The surface that the binder covers on this target, a uracil-DNA glycosylase-like domain-containing protein from a Clostridiales bacterium, is formed by several loops and short helical stretches. It mixes tyrosines and aliphatic side chains with positively charged lysines and arginines. The binder is a helical miniprotein of 65 residues.

Target sequence: MKRVIIVKNNNGENIIEKCNRCSISCNQKPLIDKLRKADIIFLGISAKMKETEDEMPLSENTNSGKLIKMIEERLLKENNNISCYRSNMVKCVPINEKGKIRYPDILEIENCIDNLVYELSIVKPKVIVFLGRLVEKHLKKKIIEQGYNTITIYHPSYIYVYRKKEIEKYVEESSKNILKYV

Starting binder sequence: HNEIFTEEDIRRFLQWLRRVAREERSEEAREAVEAFQNLDQQDQIEVMDEFVAEMDDEELRELFA

This is the structural model for those sequences.
Amino acid sequence: MKRVIIVKNNNGENIIEKCNRCSISCNQKPLIDKLRKADIIFLGISAKMKETEDEMPLSENTNSGKLIKMIEERLLKENNNISCYRSNMVKCVPINEKGKIRYPDILEIENCIDNLVYELSIVKPKVIVFLGRLVEKHLKKKIIEQGYNTITIYHPSYIYVYRKKEIEKYVEESSKNILKYV
Amino acid sequence: HNEIFTEEDIRRFLQWLRRVAREERSEEAREAVEAFQNLDQQDQIEVMDEFVAEMDDEELRELFA
């Protein structure tokens, strides 16, 4: 199998890591993992500020990353050859005037969609797992036009706030739905 | 066009959640209030969207009237 090396624009640079199409790249450089093929991509809305230099998207420093890890572990029990990838639709961190993380606006989302399309062309997932309904609303039509399978699960933060006693059920149901495509 | 919840919407939702927690007098409801207010705005909006999707019309009017 030919390894897909990070494809950059005409000079071979990683186009996602150097993207500056919107002003939020000055808050933190685009946060992406090493581009690679994977069966499953977990997709959140936008990056958060790193706590460590080598932190990756949806890291286990976040509640979302912890629940995704539980889902990944459950998937591996069913098929130890499954590979996973974690990412966000907006690779940079939107920050408000008070220096706090905010939700990305529509222009920031639109400016970053081409990065996601490129990322998906390398990852080539069998299924995209949207974390919550909002990222689904922004992307499902465009992603369906590209031919990807998608599912949506409850956003992990909703589970921690409202459904904490149902974490095991959430992990089991999410894993069962994901397994339909891998 | 940002049709996502505003900071005022977040504040109203937190007030609503606190009122529910007082009425229920449960540790679970108090833990939910604490967990929500400790989230950043990105996650607060995600949580609110999931809640709103399950609310009936009366609850929605009370929350966002």

All structures and outcomes described here are model predictions, and none has been tested by experiment. Each mutant is made from, and compared with, the current lead, which at first is the starting design. Changes are always in the binder.

## Position 45

Changing I to T at position 45, in the binder's third helix, is predicted to be tolerated, and the lead stays as it is. Threonine lies against target Y103 just as isoleucine does, which suggests that a smaller, more polar side chain is enough for this contact.

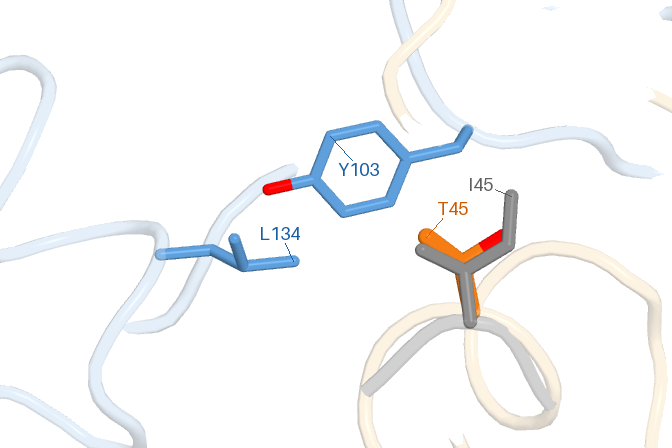
I to T at binder position 45 near target Y103 and L134, with the old side chain in gray, the new one in orange and target residues in blue. Each close-up shows one of several predicted models, with close polar atoms joined by dashes; the text follows the consensus of the predictions, so the two can differ.

## Positions 51 and 54

With F to L at position 51 and E to H at position 54, both in the third helix, predicted binding is essentially unchanged. Leucine keeps the phenylalanine's contacts with target Y158 and Y162. Histidine gives up the glutamate's hydrogen bond to target Y158 and salt bridge to R163, and only grazes the surface. The pair is not retained.

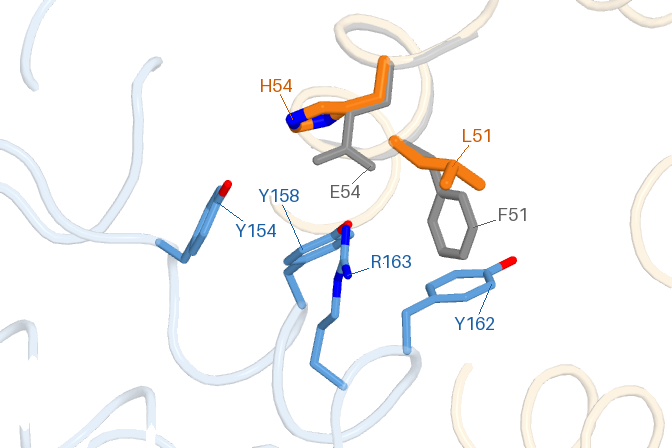
F to L at position 51 and E to H at position 54, with target Y154, Y158, Y162 and R163.

## Position 47

The change of V to Y at position 47 is predicted to be severely damaging and is discarded. This third-helix valine nestles against target S157, Y158 and V161. Tyrosine reaches Y162 but leaves S157, and binder D43 now bonds to S157 through its backbone instead of its side chain. The ring is probably too large for the space and disturbs the seating of the helix.

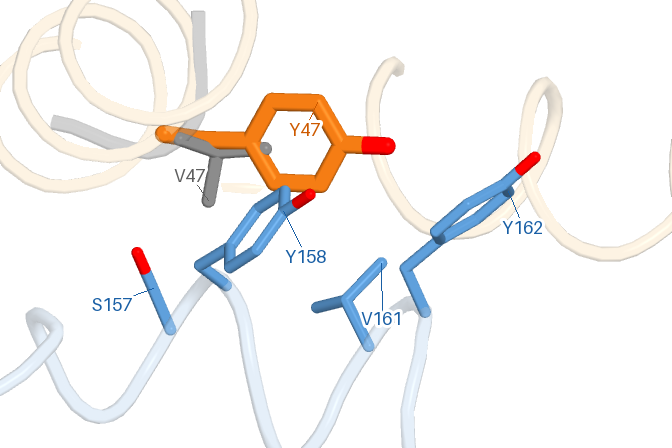
V to Y at position 47, with target S157, Y158, V161 and Y162.

## Positions 40 and 54

A mutant combining D to W at position 40 with E to M at position 54 is inferior by the score and is dropped. In the loop before the third helix, tryptophan lies against target K48, T62 and I101 but cannot replace the aspartate's salt bridge to K48. Methionine loses the polar links to target Y158 and R163. New hydrogen bonds elsewhere apparently do not compensate.

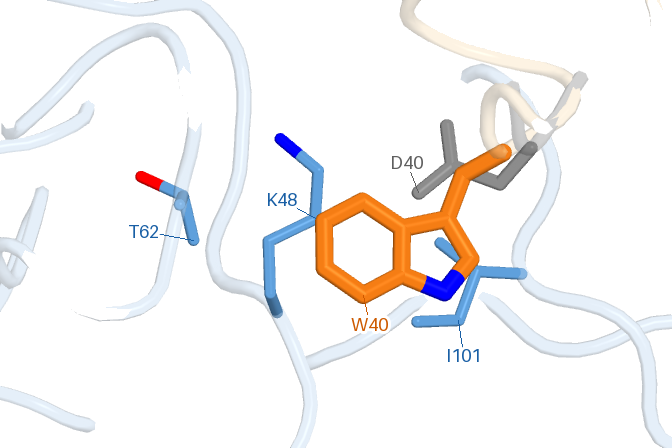
D to W at position 40, with target K48, T62 and I101.

## Position 54

Changing E to L at position 54 leaves predicted binding about the same, so the lead stands. Leucine merely brushes target Y158 and R163, and the glutamate's hydrogen bond and salt bridge seem dispensable, perhaps because water competes well for them. By inference, the tryptophan at position 40 is the likelier liability in the preceding mutant.

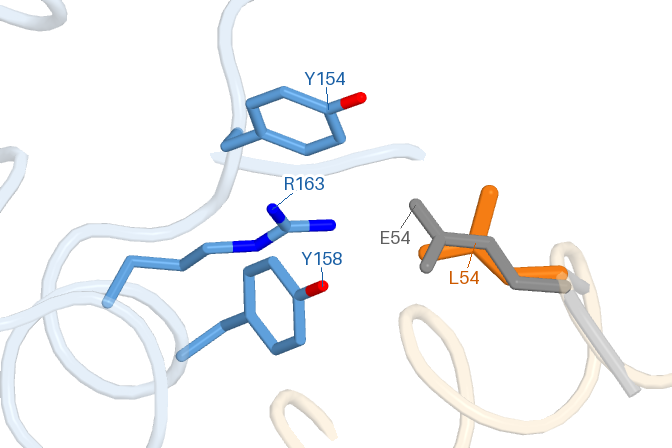
E to L at position 54, with target Y154, Y158 and R163.

## Positions 43 and 46

The combination of D to T at position 43 and E to R at position 46 is computed to be unfavorable and is set aside. Threonine forfeits the aspartate's salt bridge to target K48 and hydrogen bond to S157. Arginine keeps contact with target H155 but trades Y103 and L134 for I45 and a hydrogen bond to the L131 backbone. Both changes make the third helix less acidic, which may suit this basic surface poorly, though their effects cannot be separated.

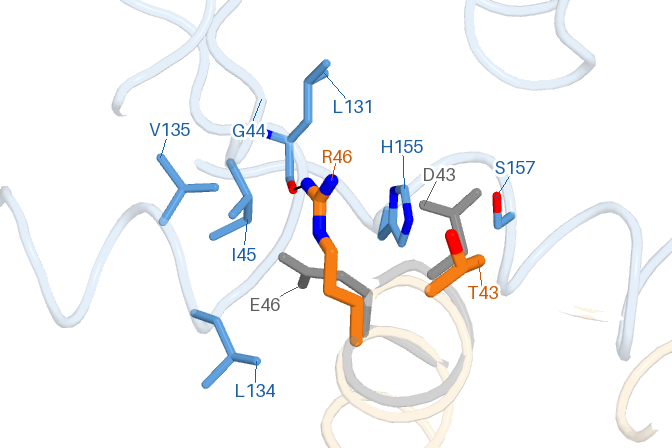
D to T at position 43 and E to R at position 46, with target I45, L131, L134, H155 and S157.

## Position 51

The change of F to Q at position 51 is predicted to be advantageous, and this mutant becomes the current lead. Phenylalanine only rests against target Y158 and Y162, whereas glutamine hydrogen-bonds to Y158 while still touching Y162. Binder L17 and V47 also come into contact with target Y162, and binder F36 with V161, although binder E50 loses a hydrogen bond to the target's H155 backbone. A slimmer, polar side chain may satisfy the tyrosine while letting neighboring residues close in.

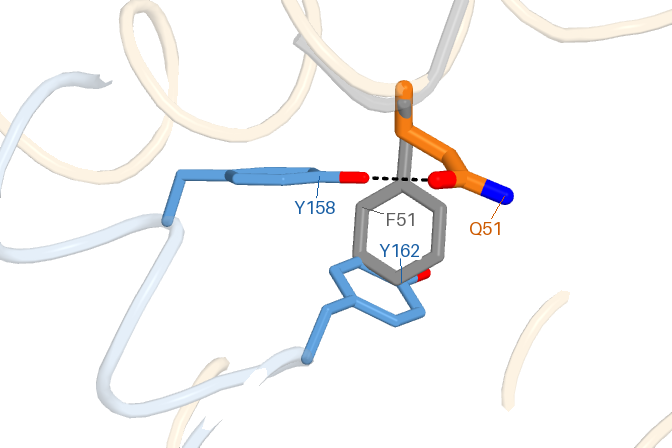
F to Q at position 51, with target Y158 and Y162.

## Positions 13 and 51

With F to W at position 13 and Q to D at position 51, the binder is less likely to bind, by the model, and the lead keeps Q51. Either ring at position 13, in the first helix, only skims target Y162. Aspartate hydrogen-bonds to target Y162 instead of Y158, and binder E54 loses its links to Y158 and R163. The shorter, charged side chain may be a poor substitute for glutamine, but the tryptophan could also contribute.

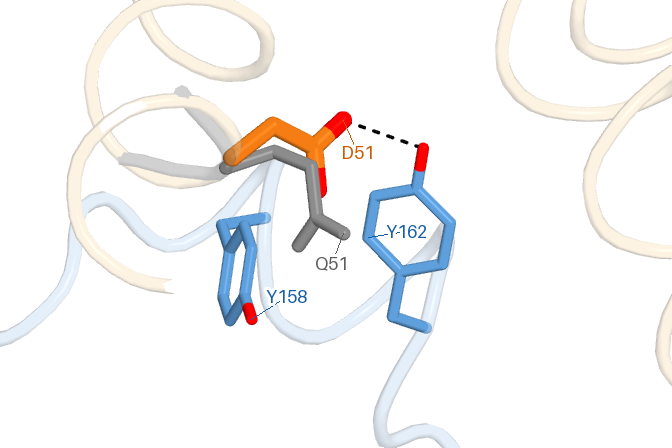
Q to D at position 51, with target Y158 and Y162.

## Positions 32 and 39

Changing A to F at position 32 and L to K at position 39 is computed to be strongly unfavorable, and the mutant is rejected. In the lead, the second-helix alanine sits at the edge of target V161 and the loop leucine rests on S157. The model cannot place the mutant on the target with confidence, so its contacts are unknown. Crowding by the ring and a positive charge in place of nonpolar packing are both plausible causes.

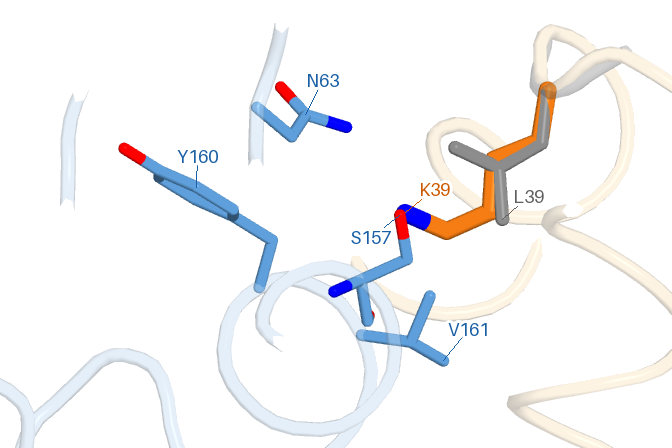
L to K at position 39, with the mutant laid onto the earlier design's pose near target N63, S157, Y160 and V161.

## Positions 42 and 50

Predicted binding is reduced by Q to E at position 42 together with E to F at position 50, and neither is kept. The new glutamate preserves hydrogen bonding to target S46 and adds a salt bridge to K48, though it leaves I101. Phenylalanine covers target G132, R133, Y154 and Y158 but loses the salt bridge to R133, and binder Q51 and E54 lose their hydrogen bonds to Y158. The disrupted polar network around position 50 is a possible cause, although neither change is isolated.

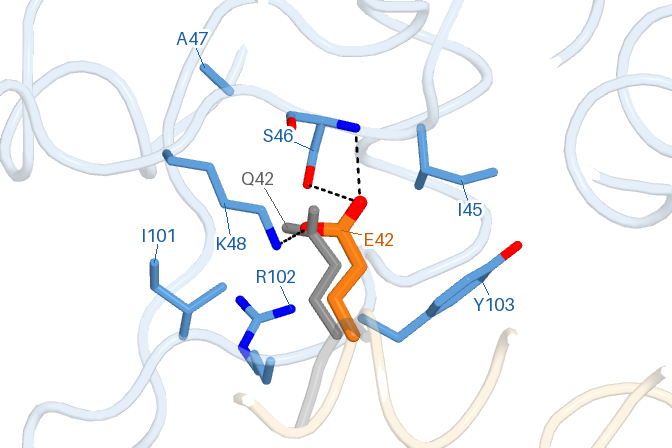
Q to E at position 42, with target I45, S46, K48 and I101.

## Position 54 with Q51 present

On its own, E to H at position 54 is predicted to be tolerated but does not displace the lead. Histidine lies just within reach of target Y154 and Y158, without the glutamate's hydrogen bond to Y158 or salt bridge to R163. Those interactions again appear to contribute little.

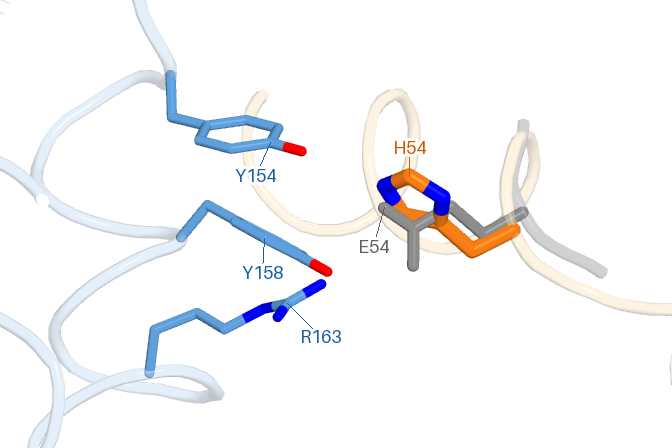
E to H at position 54, with target Y154, Y158 and R163.

## Positions 4 and 45

The mutant carrying I to M at position 4 and I to L at position 45 is inferior by the score, so both isoleucines remain. Position 4, in the binder's N-terminal loop, and position 45 both touch target Y103 before and after these conservative changes. The contacts do not explain the decline.

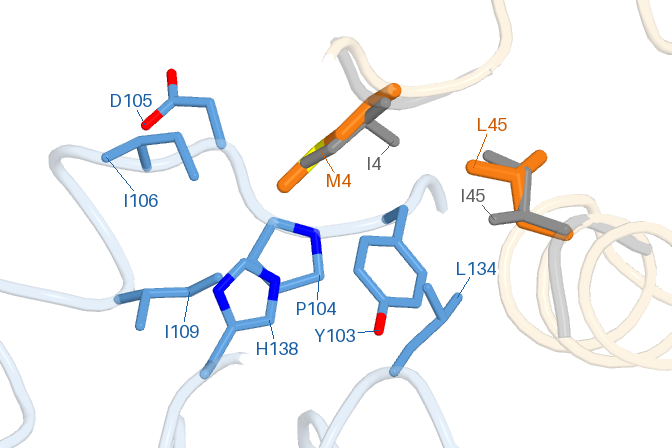
I to M at position 4 and I to L at position 45, with target Y103, I106, L134 and H138.

## Positions 45 and 47

Combining I to T at position 45 with V to A at position 47 is predicted to be damaging, and the lead is unaltered. Threonine still meets target Y103. Alanine keeps target S157 and Y158 but no longer reaches V161 or Y162, and binder Q51 loses its hydrogen bond to Y158. Since the threonine alone is tolerated in the starting design, an underfilled site at position 47 is the more probable cause.

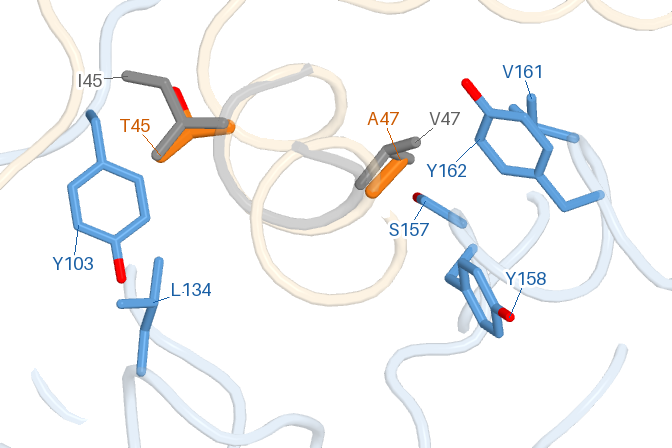
I to T at position 45 and V to A at position 47, with target Y103, S157, Y158, V161 and Y162.

## Positions 17 and 46

The pairing of L to M at position 17 and E to A at position 46 is computed to be favorable, and both changes enter the current lead. Methionine, in the first helix, rests on target Y162 as leucine does. Alanine keeps the glutamate's contact with target H155 but not with L134. Binder E50 gains hydrogen bonds to the backbone of target R133 and H155, while binder E54 loses its links to Y158 and R163. Removing a partly buried charge may help the third helix settle, but neither change can be credited alone.

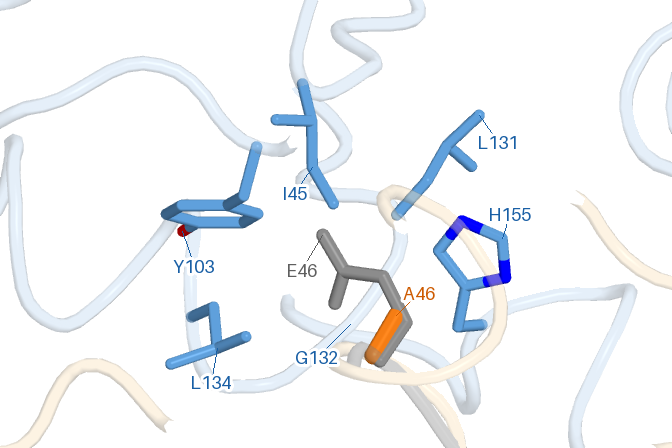
E to A at position 46, with target I45, Y103, L134 and H155.

## Position 13

Predicted binding is effectively unchanged by F to M at position 13, which is not adopted. The flexible methionine lies against target Y162, which phenylalanine scarcely reaches, and binder A32 also meets that ring. Extra contact here evidently need not bring a predicted gain.

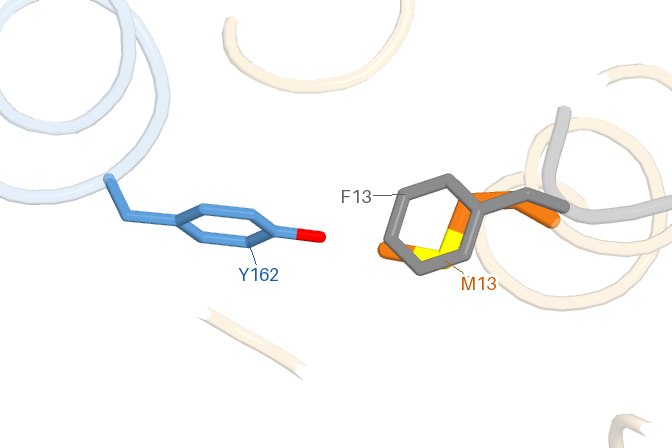
F to M at position 13, with target Y162.

## Positions 4 and 45 in the newer lead

Changing I to E at position 4 and I to S at position 45 is predicted to be tolerated, and the lead stays in place. Both polar side chains still touch target Y103, although position 4 loses the contacts with target I106 and H138 that it makes in this lead. Neither position seems to require a hydrophobic residue, so hydrophobicity offers no simple account of the poorer methionine and leucine pair.

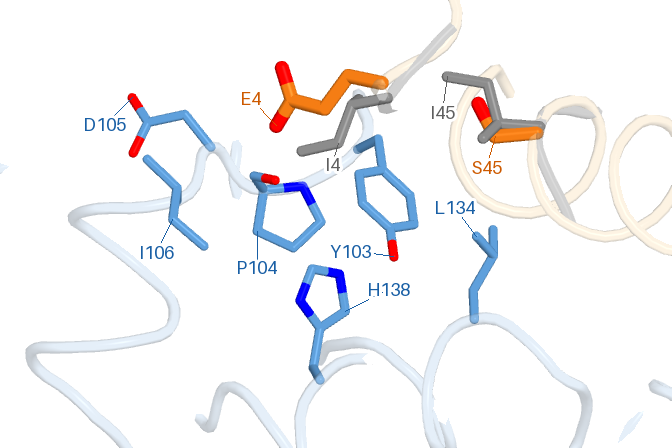
I to E at position 4 and I to S at position 45, with target Y103, I106, L134 and H138.

## Position 50

The change of E to D at position 50 is neutral by the score, and glutamate is retained. Aspartate preserves the hydrogen bonds to the backbone of target R133 and H155 and the contacts with Y154 and Y158, giving up only the packing against R133. The carboxylate appears to matter more than the length of the side chain.

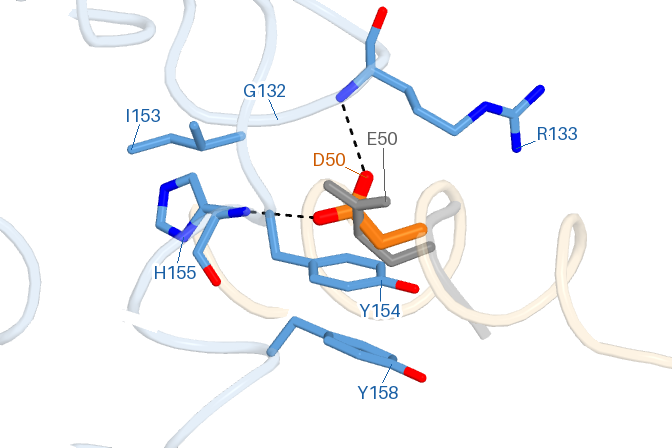
E to D at position 50, with target R133, Y154, H155 and Y158.

## Position 54 with M17 and A46 present

In this background, E to H at position 54 is computed to make no appreciable difference and is not carried forward. The glutamate already has only glancing contact with target Y154, Y158 and R163, and histidine similarly skims the tyrosines, so there is little to lose.

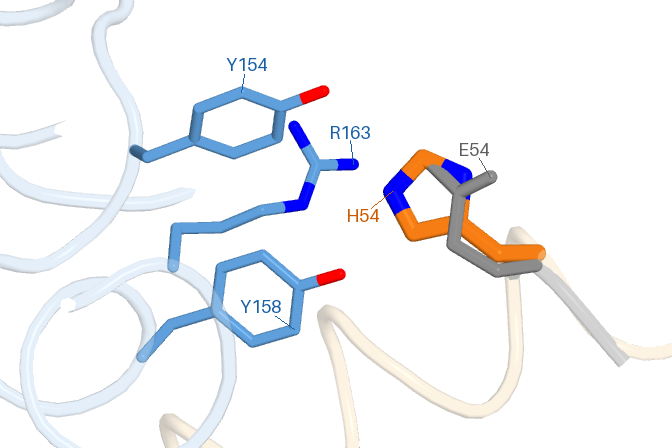
E to H at position 54, with target Y154, Y158 and R163.

## What the predictions favor

The best design overall carries L to M at position 17, E to A at position 46 and F to Q at position 51. It is far superior to the starting design by the score, and its interface is predicted with confidence.

Final binder sequence: HNEIFTEEDIRRFLQWMRRVAREERSEEAREAVEAFQNLDQQDQIAVMDEQVAEMDDEELRELFA

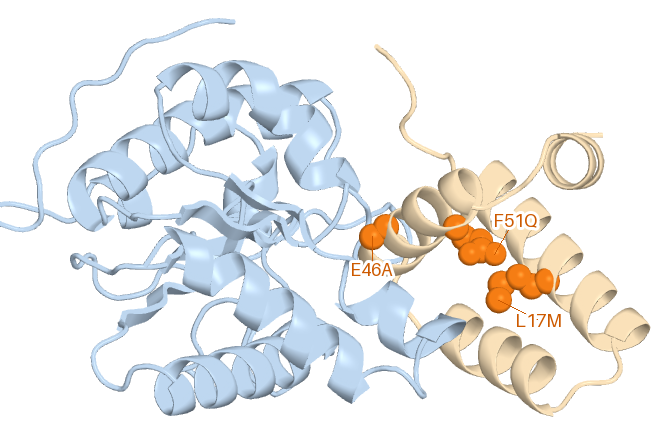
The final complex, with the target in pale blue, the binder in pale orange and side chains that differ from the start as orange spheres.

The binder's third helix carries most of the modelled interface. The predictions favor a medium-sized nonpolar side chain at position 47, where valine fits against target S157, Y158, V161 and Y162, and a neutral hydrogen-bonding glutamine at position 51, beside target Y158. Alanine at position 46, against target H155, is favored together with methionine at position 17, against Y162. Binder A32, A35 and F36 complete the nonpolar cover of target V161.

Acidic residues surround this center. Binder D40 and D43 pair with target K48, binder D49 pairs with R133 and K137, and either glutamate or aspartate at position 50 bonds to the backbone of R133 and H155. Positions 4, 13, 45 and 54 are more forgiving, though not every combination there is tolerated.

The clearest thing to avoid is a bulky ring at position 47. On the less direct evidence of paired changes, the predictions also disfavor shrinking that valine to alanine, placing aspartate at position 51, combining a large residue at position 32 with a positive charge at position 39, and removing the carboxylates at positions 40, 43 and 50.